How does a small protein grip a surface that mixes greasy side chains with polar ones? It has to cover the former without stranding the latter away from water. That is the problem at this site on a hemerythrin-like domain-containing protein from unclassified Betaproteobacteria, where helices lie beside a loop bearing a tryptophan.

The target: MEQSLWESTWNSDMAFGIPELDDEHRSLVARINDLNHAIAMGLEPDKLELLLTQIFEEALVHFTHEESVLAQAKYPLLKGHALLHERLKAELENVAHQCHCLEDLNLWAEYGLLVRQLFCDHLLDEVKRYSEFHRV

The starting design, an 85-residue helical minibinder: PSEEEVREYWERVFYYLGKLREAAEEGKEKKVRATLYLIAVLLKSIIEAEYPDDPEKAEEVFEGVKKVLNRILEEILEEIRRRKQ

This is the structural model for those sequences.
């Protein structure tokens, strides 16, 4: 719990090993870090909402693409993986809803941290699960 | 980032240190976590500016900072929970 709170930006331990997906993960982590940096600098709510919307839209495209790639690879845990994506989408949609017209920077900080935790925890978990599938 | 940007990062860190103290006194655990996280975000940017050509060194320094931040978080949360007894 405590160490995941401070997890920094993209690193090699987050590598899935599929270049096109790793590029998308790196981009999403960077977008989330951009949002949290903007929150830390106290940027205006309109800018923060734009950054959050971009993260959500990019995540939706990524989840669809990732599921397609894993289906082509015949990943046996794909159905469970897709259910985790549906759960994460719902959580991100709720954050977007709560942040609509939000001007309270303290609440923005709480939601920015939540977005990072949701995505990074998901990413690390799926990398571990996928690596176990590829063990010979 | 410019020297002016790094100076602004430090100003924001000190601002959030004040907000962290307020959140701790109010016993607001979620606010403590979020505020300390924003401090970490700014410290990461400061450290990266110090080592622009050595990202491995920047990561090493930040790992030490994370341990200190984690200890601070644990102590604040323990105190808040003790006061609620």
């Amino acid at each position: 719990m405590e160490q995941s709170l401070w997890e920094s930006t993209w690193n090699s331990d987050m590598a899935f090993g599929i270049p096109e997906l790793d590029d998308e993960h790196r981009s999403l982590v960077a977008r989330i870090n951009d949002l949290n940096h903007a929150i830390a600098m106290g940027l205006e709510p309109d800018k923060l909402e734009l950054l959050l919307t971009q993260i959500f839209e990019e995540a939706l495209v990524h989840f669809t693409h990732e599921e397609s790639v894993l289906a082509q690879a015949k990943y046996p845990l794909l159905k469970g993986h897709a259910l985790l994506h549906e759960r994460l989408k719902a959580e991100l949609e709720n954050v977007a809803h709560q942040c609509h017209c939000l001007e309270d920077l303290n609440l923005w900080a709480e939601y920015g941290l939540l977005v990072r935790q949701l995505f990074c925890d998901h990413l690390l978990d799926e990398v571990k699960r996928y690596s176990e599938f590829h063990r010979v | 980032p410019s020297e002016e940007e790094v100076r602004e990062y430090w100003e924001r860190v000190f601002y959030y240190l004040g907000k962290l103290r307020e959140a701790a006194e109010e016993g607001k655990e979620k606010k403590v976590r979020a505020t300390l996280y924003l401090i970490a975000v700014l410290l990461k940017s400061i450290i990266e500016a110090e080592y622009p050509d050595d990202p491995e060194k920047a990561e090493e320094v930040f790992e030490g900072v994370k341990k200190v931040l984690n200890r601070i978080l644990e102590e604040i949360l323990e105190e808040i929970r003790r006061r609620k007894q």

All structures and binding outcomes here are computed, and none has been measured. Each trial makes swaps in the best binder so far, called the reference, and is compared with it.

Binder R12, in helix 1, hydrogen-bonds to the backbone of target A40 and lies against M41. Binder N70, in helix 3, hydrogen-bonds to target W6. Is the effect of R12E with N70F on affinity positive, negative, or null?

Prediction: Strongly negative. No reliable bound arrangement emerges. Neither new side chain normally donates a hydrogen bond, which may matter, but their effects cannot be separated.

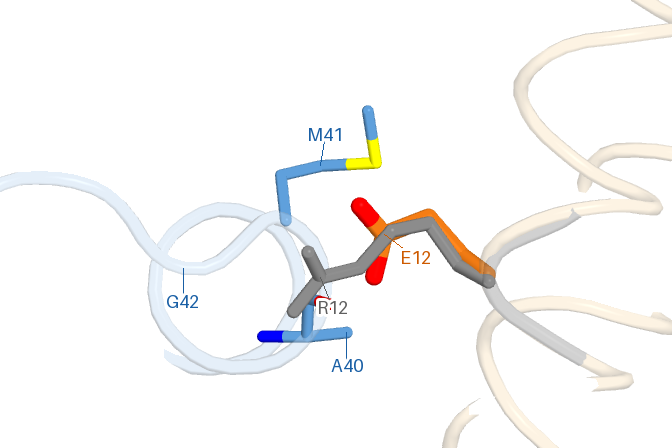
R12E laid onto the earlier pose near target A40, M41 and G42, with the old side chain gray, the new one orange and target residues blue. In every panel, a dashed line is a polar contact in that particular model; the text counts only contacts that most of the models share.

In helix 2, binder L42 rests on target A40; in helix 3, binder L73 rests on target W6. How does the L42V, L73F variant bind compared with the reference?

Prediction: Far more weakly. V42 still reaches A40, but F73 leaves W6 for target Q3, S4 and L5, and binder R12 loses its backbone hydrogen bond. The changed bulk may unseat the binder.

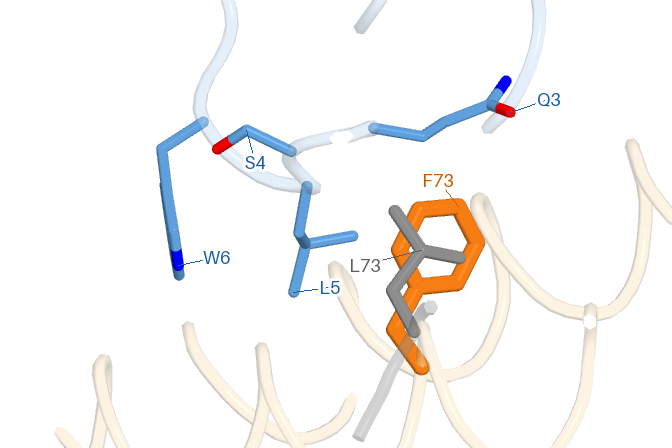
L73F with target Q3, S4, L5 and W6.

In helix 2, binder K30 grazes target E110 and binder K31 leans on target N106. Is binding worse or better with K30H and K31H?

Prediction: Neither; about unchanged. H30 stays peripheral, while H31 keeps N106 and hydrogen-bonds to E110, perhaps making up for the lost charge.

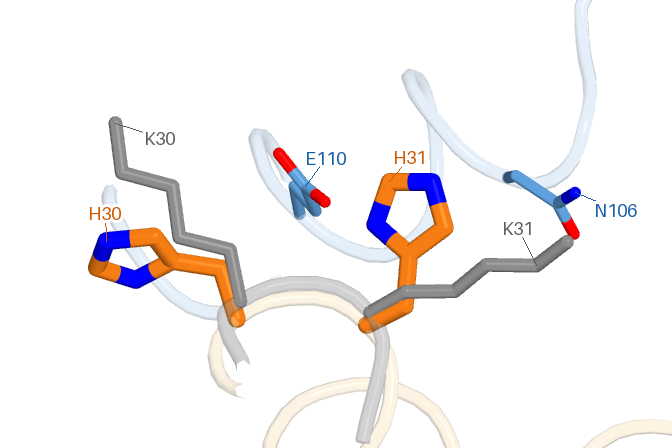
K31H and K30H with target N106 and E110.

Binder Y9, in helix 1, covers target H37 and M41, and binder K66, in helix 3, lies against target W6. What do Y9F and K66R do to recognition?

Prediction: Recognition suffers badly. Both new residues keep the same partners, so the contacts leave this loss unexplained.

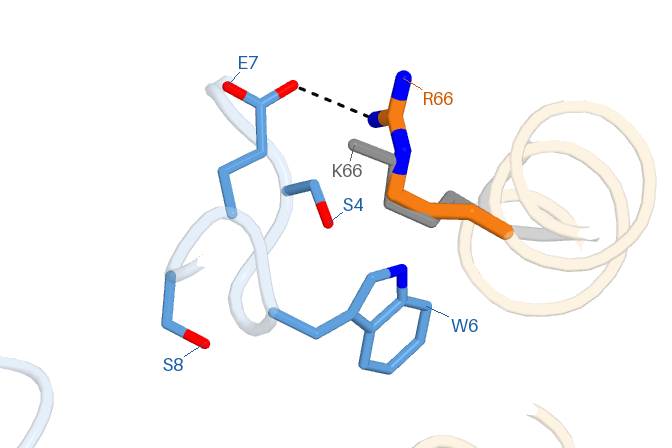
K66R with target S4, W6, E7 and S8.

In helix 2, binder Y37 hydrogen-bonds to target N36 and touches L113 and R116, while binder S45 hydrogen-bonds to target H37. Claim: Y37W with S45G makes a better binder. Agree or disagree?

Prediction: Disagree; it binds much worse. W37 adds target L5 and W6, but G45 loses its hold on H37 and binder L73 slips off W6. Crowding by the larger ring and loosening of the helix by glycine could both contribute.

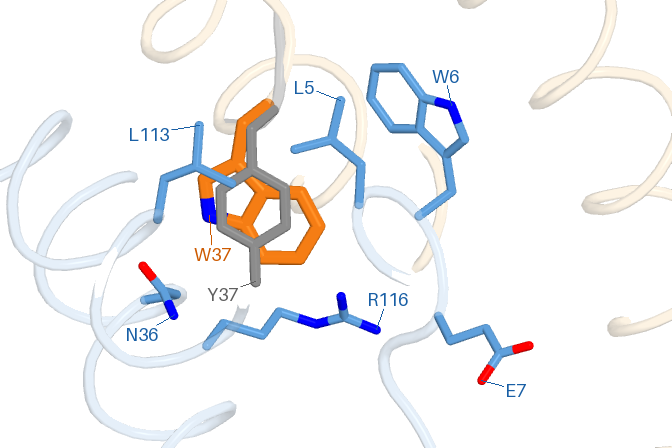
Y37W with target L5, W6, E7, N36, L113 and R116.

Binder L69, in helix 3, is part of the cradle around target W6. Is the effect of L69R on affinity positive, negative, or null?

Prediction: Strongly negative. R69 still touches W6 and forms a salt bridge with target E7, yet binder L36, A40 and K66 all lose W6. An exposed ion pair probably cannot repay the disruption of a hydrophobic pocket.

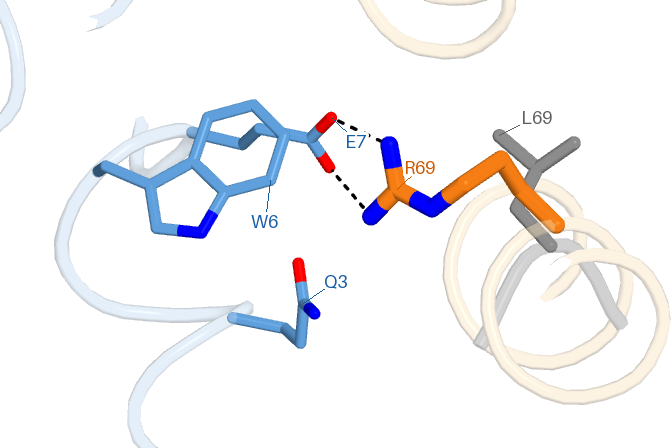
L69R with target Q3, W6 and E7.

Return to binder K31, lying against target N106. How does the K31N variant bind compared with the reference?

Prediction: More weakly. N31 only brushes target N106 and E110. Asparagine seems to lack the reach that lysine and histidine have here.

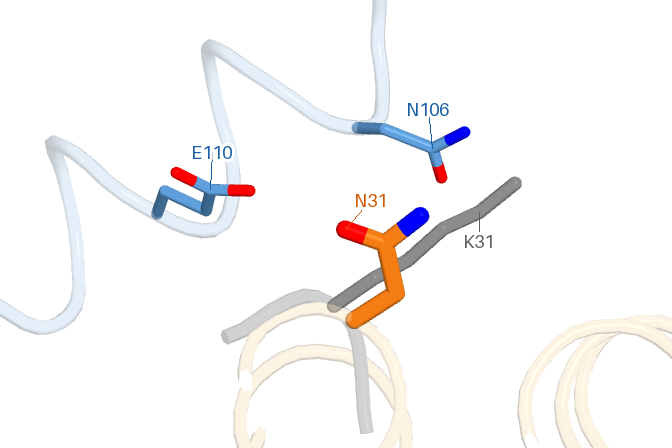
K31N with target N106 and E110.

Binder Y16, in helix 1, touches target A40 and hydrogen-bonds to the backbone of I39 and A40. Is binding worse or better with Y16L?

Prediction: Better, and this becomes the reference. L16 keeps A40 without the hydrogen bonds. Binder L38 now reaches target N36, and binder L42 reaches target H37 and M41, suggesting that the smaller side chain lets helix 2 settle closer.

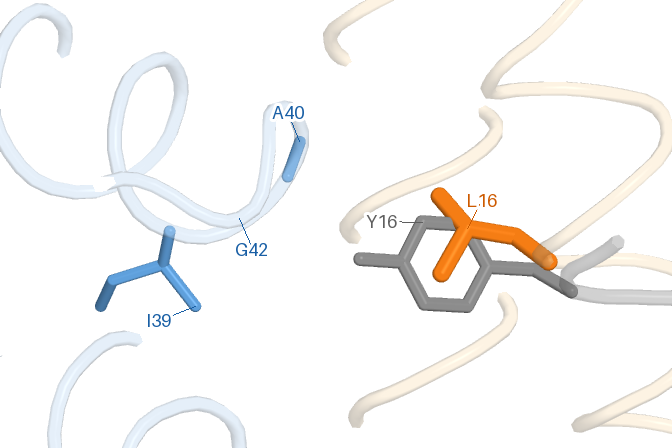
Y16L with target I39, A40 and G42.

In this reference, binder R33, in helix 2, forms a salt bridge with target E2, and binder Y37 lies against target L5, N36, L113 and R116. How do R33K and Y37F affect recognition?

Prediction: Recognition looks essentially the same. K33 gives up the bridge, while F37 keeps N36, L113 and R116. The ring apparently matters more than the hydroxyl, and the bridge looks dispensable.

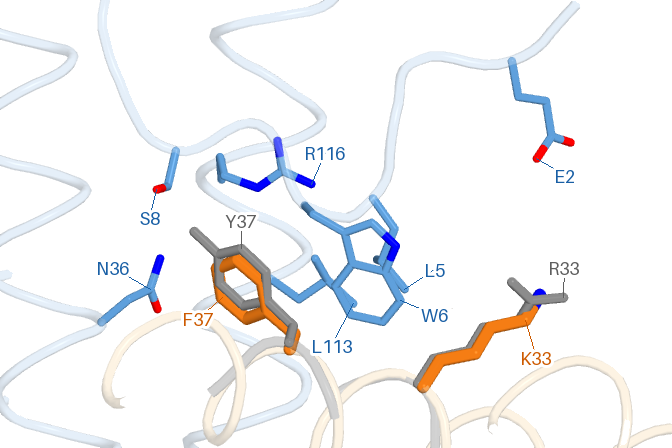
Y37F and R33K with target E2, L5, W6, S8, N36, L113 and R116.

Binder Y9 covers target H37 and M41, and binder N70 both touches and hydrogen-bonds to target W6. Claim: Y9M with N70D improves on the reference. Agree or disagree?

Prediction: Disagree; it is about equal. M9 retains only M41, and D70 keeps the hydrogen bond. Aspartate, like asparagine, can accept one from the tryptophan NH, which may be enough.

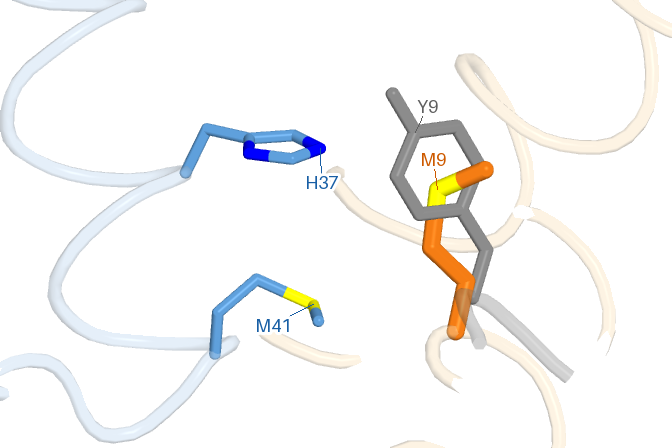
Y9M with target H37 and M41.

In helix 2, binder L38 sits among target N36, I39, A40 and A109, and binder L42 against target H37, A40 and M41. Is the effect of L38K with L42K positive, negative, or null?

Prediction: Strongly negative, with no credible docked structure. Burying charges on this largely nonpolar patch probably strips them of water without supplying partners.

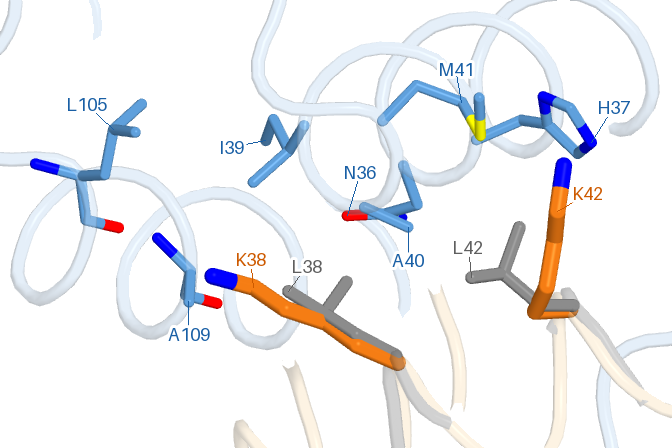
L38K and L42K laid onto the earlier pose near target N36, H37, I39, A40, M41, L105 and A109.

Binder V41, midway along helix 2, touches target N36 and H37. How does the V41L variant bind compared with the reference?

Prediction: Much as the reference does. L41 keeps N36 and lets go of H37, so there seems to be room for a slightly larger aliphatic group, but no reward.

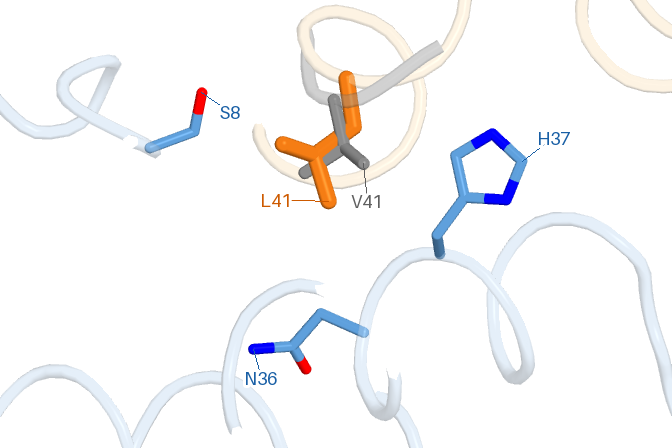
V41L with target S8, N36 and H37.

Take binder Y37 again, against target L5, N36, L113 and R116. Is binding worse or better with Y37W alone?

Prediction: Worse. W37 adds target W6 and a hydrogen bond to N36, but binder L38 loses N36 and binder L73 loses W6. Since phenylalanine was tolerated, the extra bulk likely displaces its neighbours.

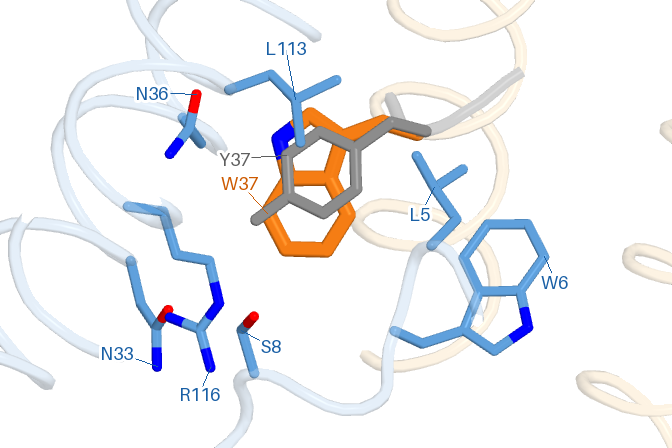
Y37W with target L5, W6, S8, N33, N36, L113 and R116.

Binder R33 pairs with target E2, and binder L42 lies on target H37, A40 and M41. What happens to recognition with R33F and L42F?

Prediction: Recognition suffers severely, and no dependable complex appears. The bridge was expendable earlier, so a poor fit of phenylalanine at either position seems likelier to be responsible.

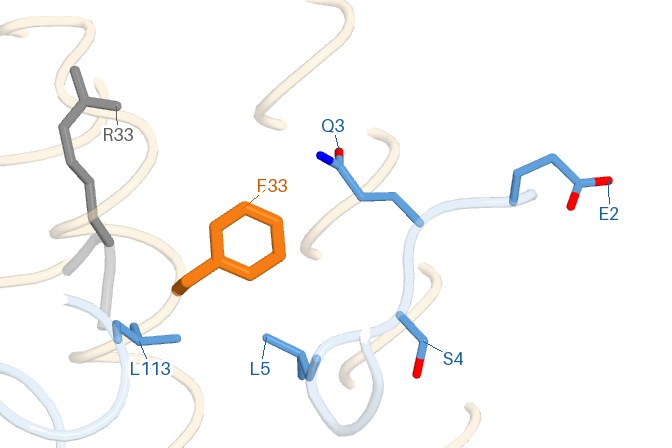
R33F with target E2, Q3, S4, L5 and L113.

Binder E8, in helix 1, only skims target M41, and binder K31 rests on target N106. Claim: E8Y with K31R makes a better binder. Agree or disagree?

Prediction: Agree, it binds better and becomes the reference. Y8 lies against M41 and hydrogen-bonds to its backbone, while R31 keeps N106 and forms a salt bridge with target E110. Either or both may account for the gain.

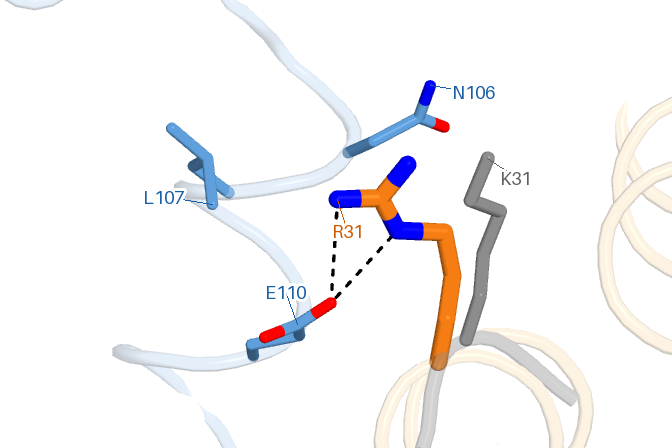
K31R with target N106, L107 and E110.

Binder R12 hydrogen-bonds to the backbone of target A40, and binder S45 to target H37. Is the effect of R12K with S45D positive, negative, or null?

Prediction: Negative. D45 keeps its bond, but K12 switches to the backbone of target M41, and binder Y8 loses its bond there, perhaps through competition. Binder K44 and N70 also lose hydrogen bonds, to target T9 and W6. Neither swap can be singled out.

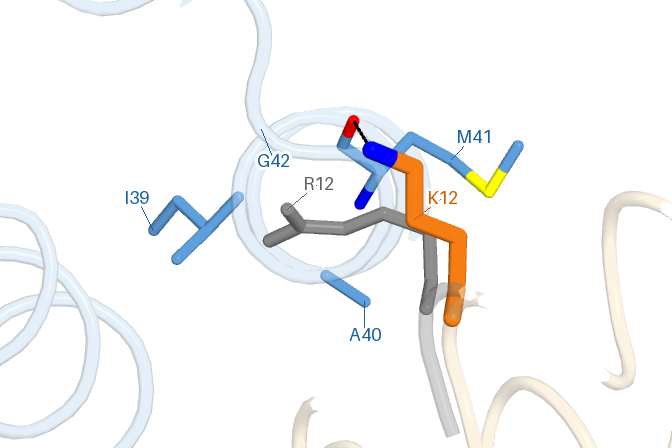
R12K with target I39, A40, M41 and G42.

Binder L38 nestles among target N36, I39, A40 and A109, and binder L69 flanks target W6. How does the L38M, L69I variant bind compared with the reference?

Prediction: About the same. Both keep their partners, although binder L36 loses W6. Hydrophobic replacements of similar size seem acceptable where charged ones were not.

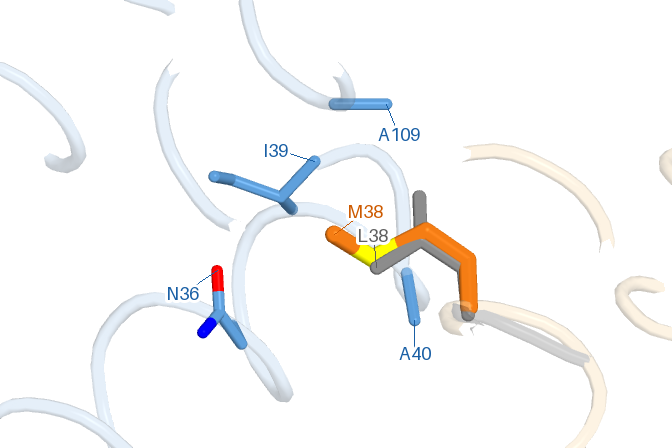
L38M with target N36, I39, A40 and A109.

The best design overall carries Y16L, E8Y and K31R. It is predicted to bind far better than the start, with a confidently modelled interface.

Its sequence: PSEEEVRYYWERVFYLLGKLREAAEEGKEKRVRATLYLIAVLLKSIIEAEYPDDPEKAEEVFEGVKKVLNRILEEILEEIRRRKQ

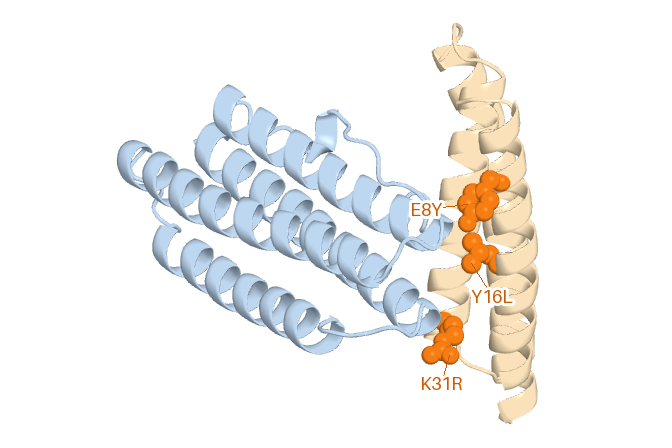
The final complex, with the target pale blue, the binder pale orange and the side chains changed from the start as orange spheres.

So what does this target want? The predictions favor medium-sized hydrophobic residues at binder 38 and 42 over the patch around target A40, with leucine in preference to tyrosine at 16. Around target W6 they favor a cradle of binder L36, A40, L69 and L73, with a hydrogen-bond acceptor at 70. Binder 37 suits a single aromatic ring against target L113 and R116.

At the edges, the favored design has tyrosine at 8 and arginine at 12 bonding to the target backbone at M41 and A40, serine at 45 for target H37, and arginine at 31 reaching target N106 and E110. The predictions argue against charge in the hydrophobic patches, tryptophan at 37 and asparagine at 31. They also warn against swaps that win a new contact by dislodging their neighbours from W6.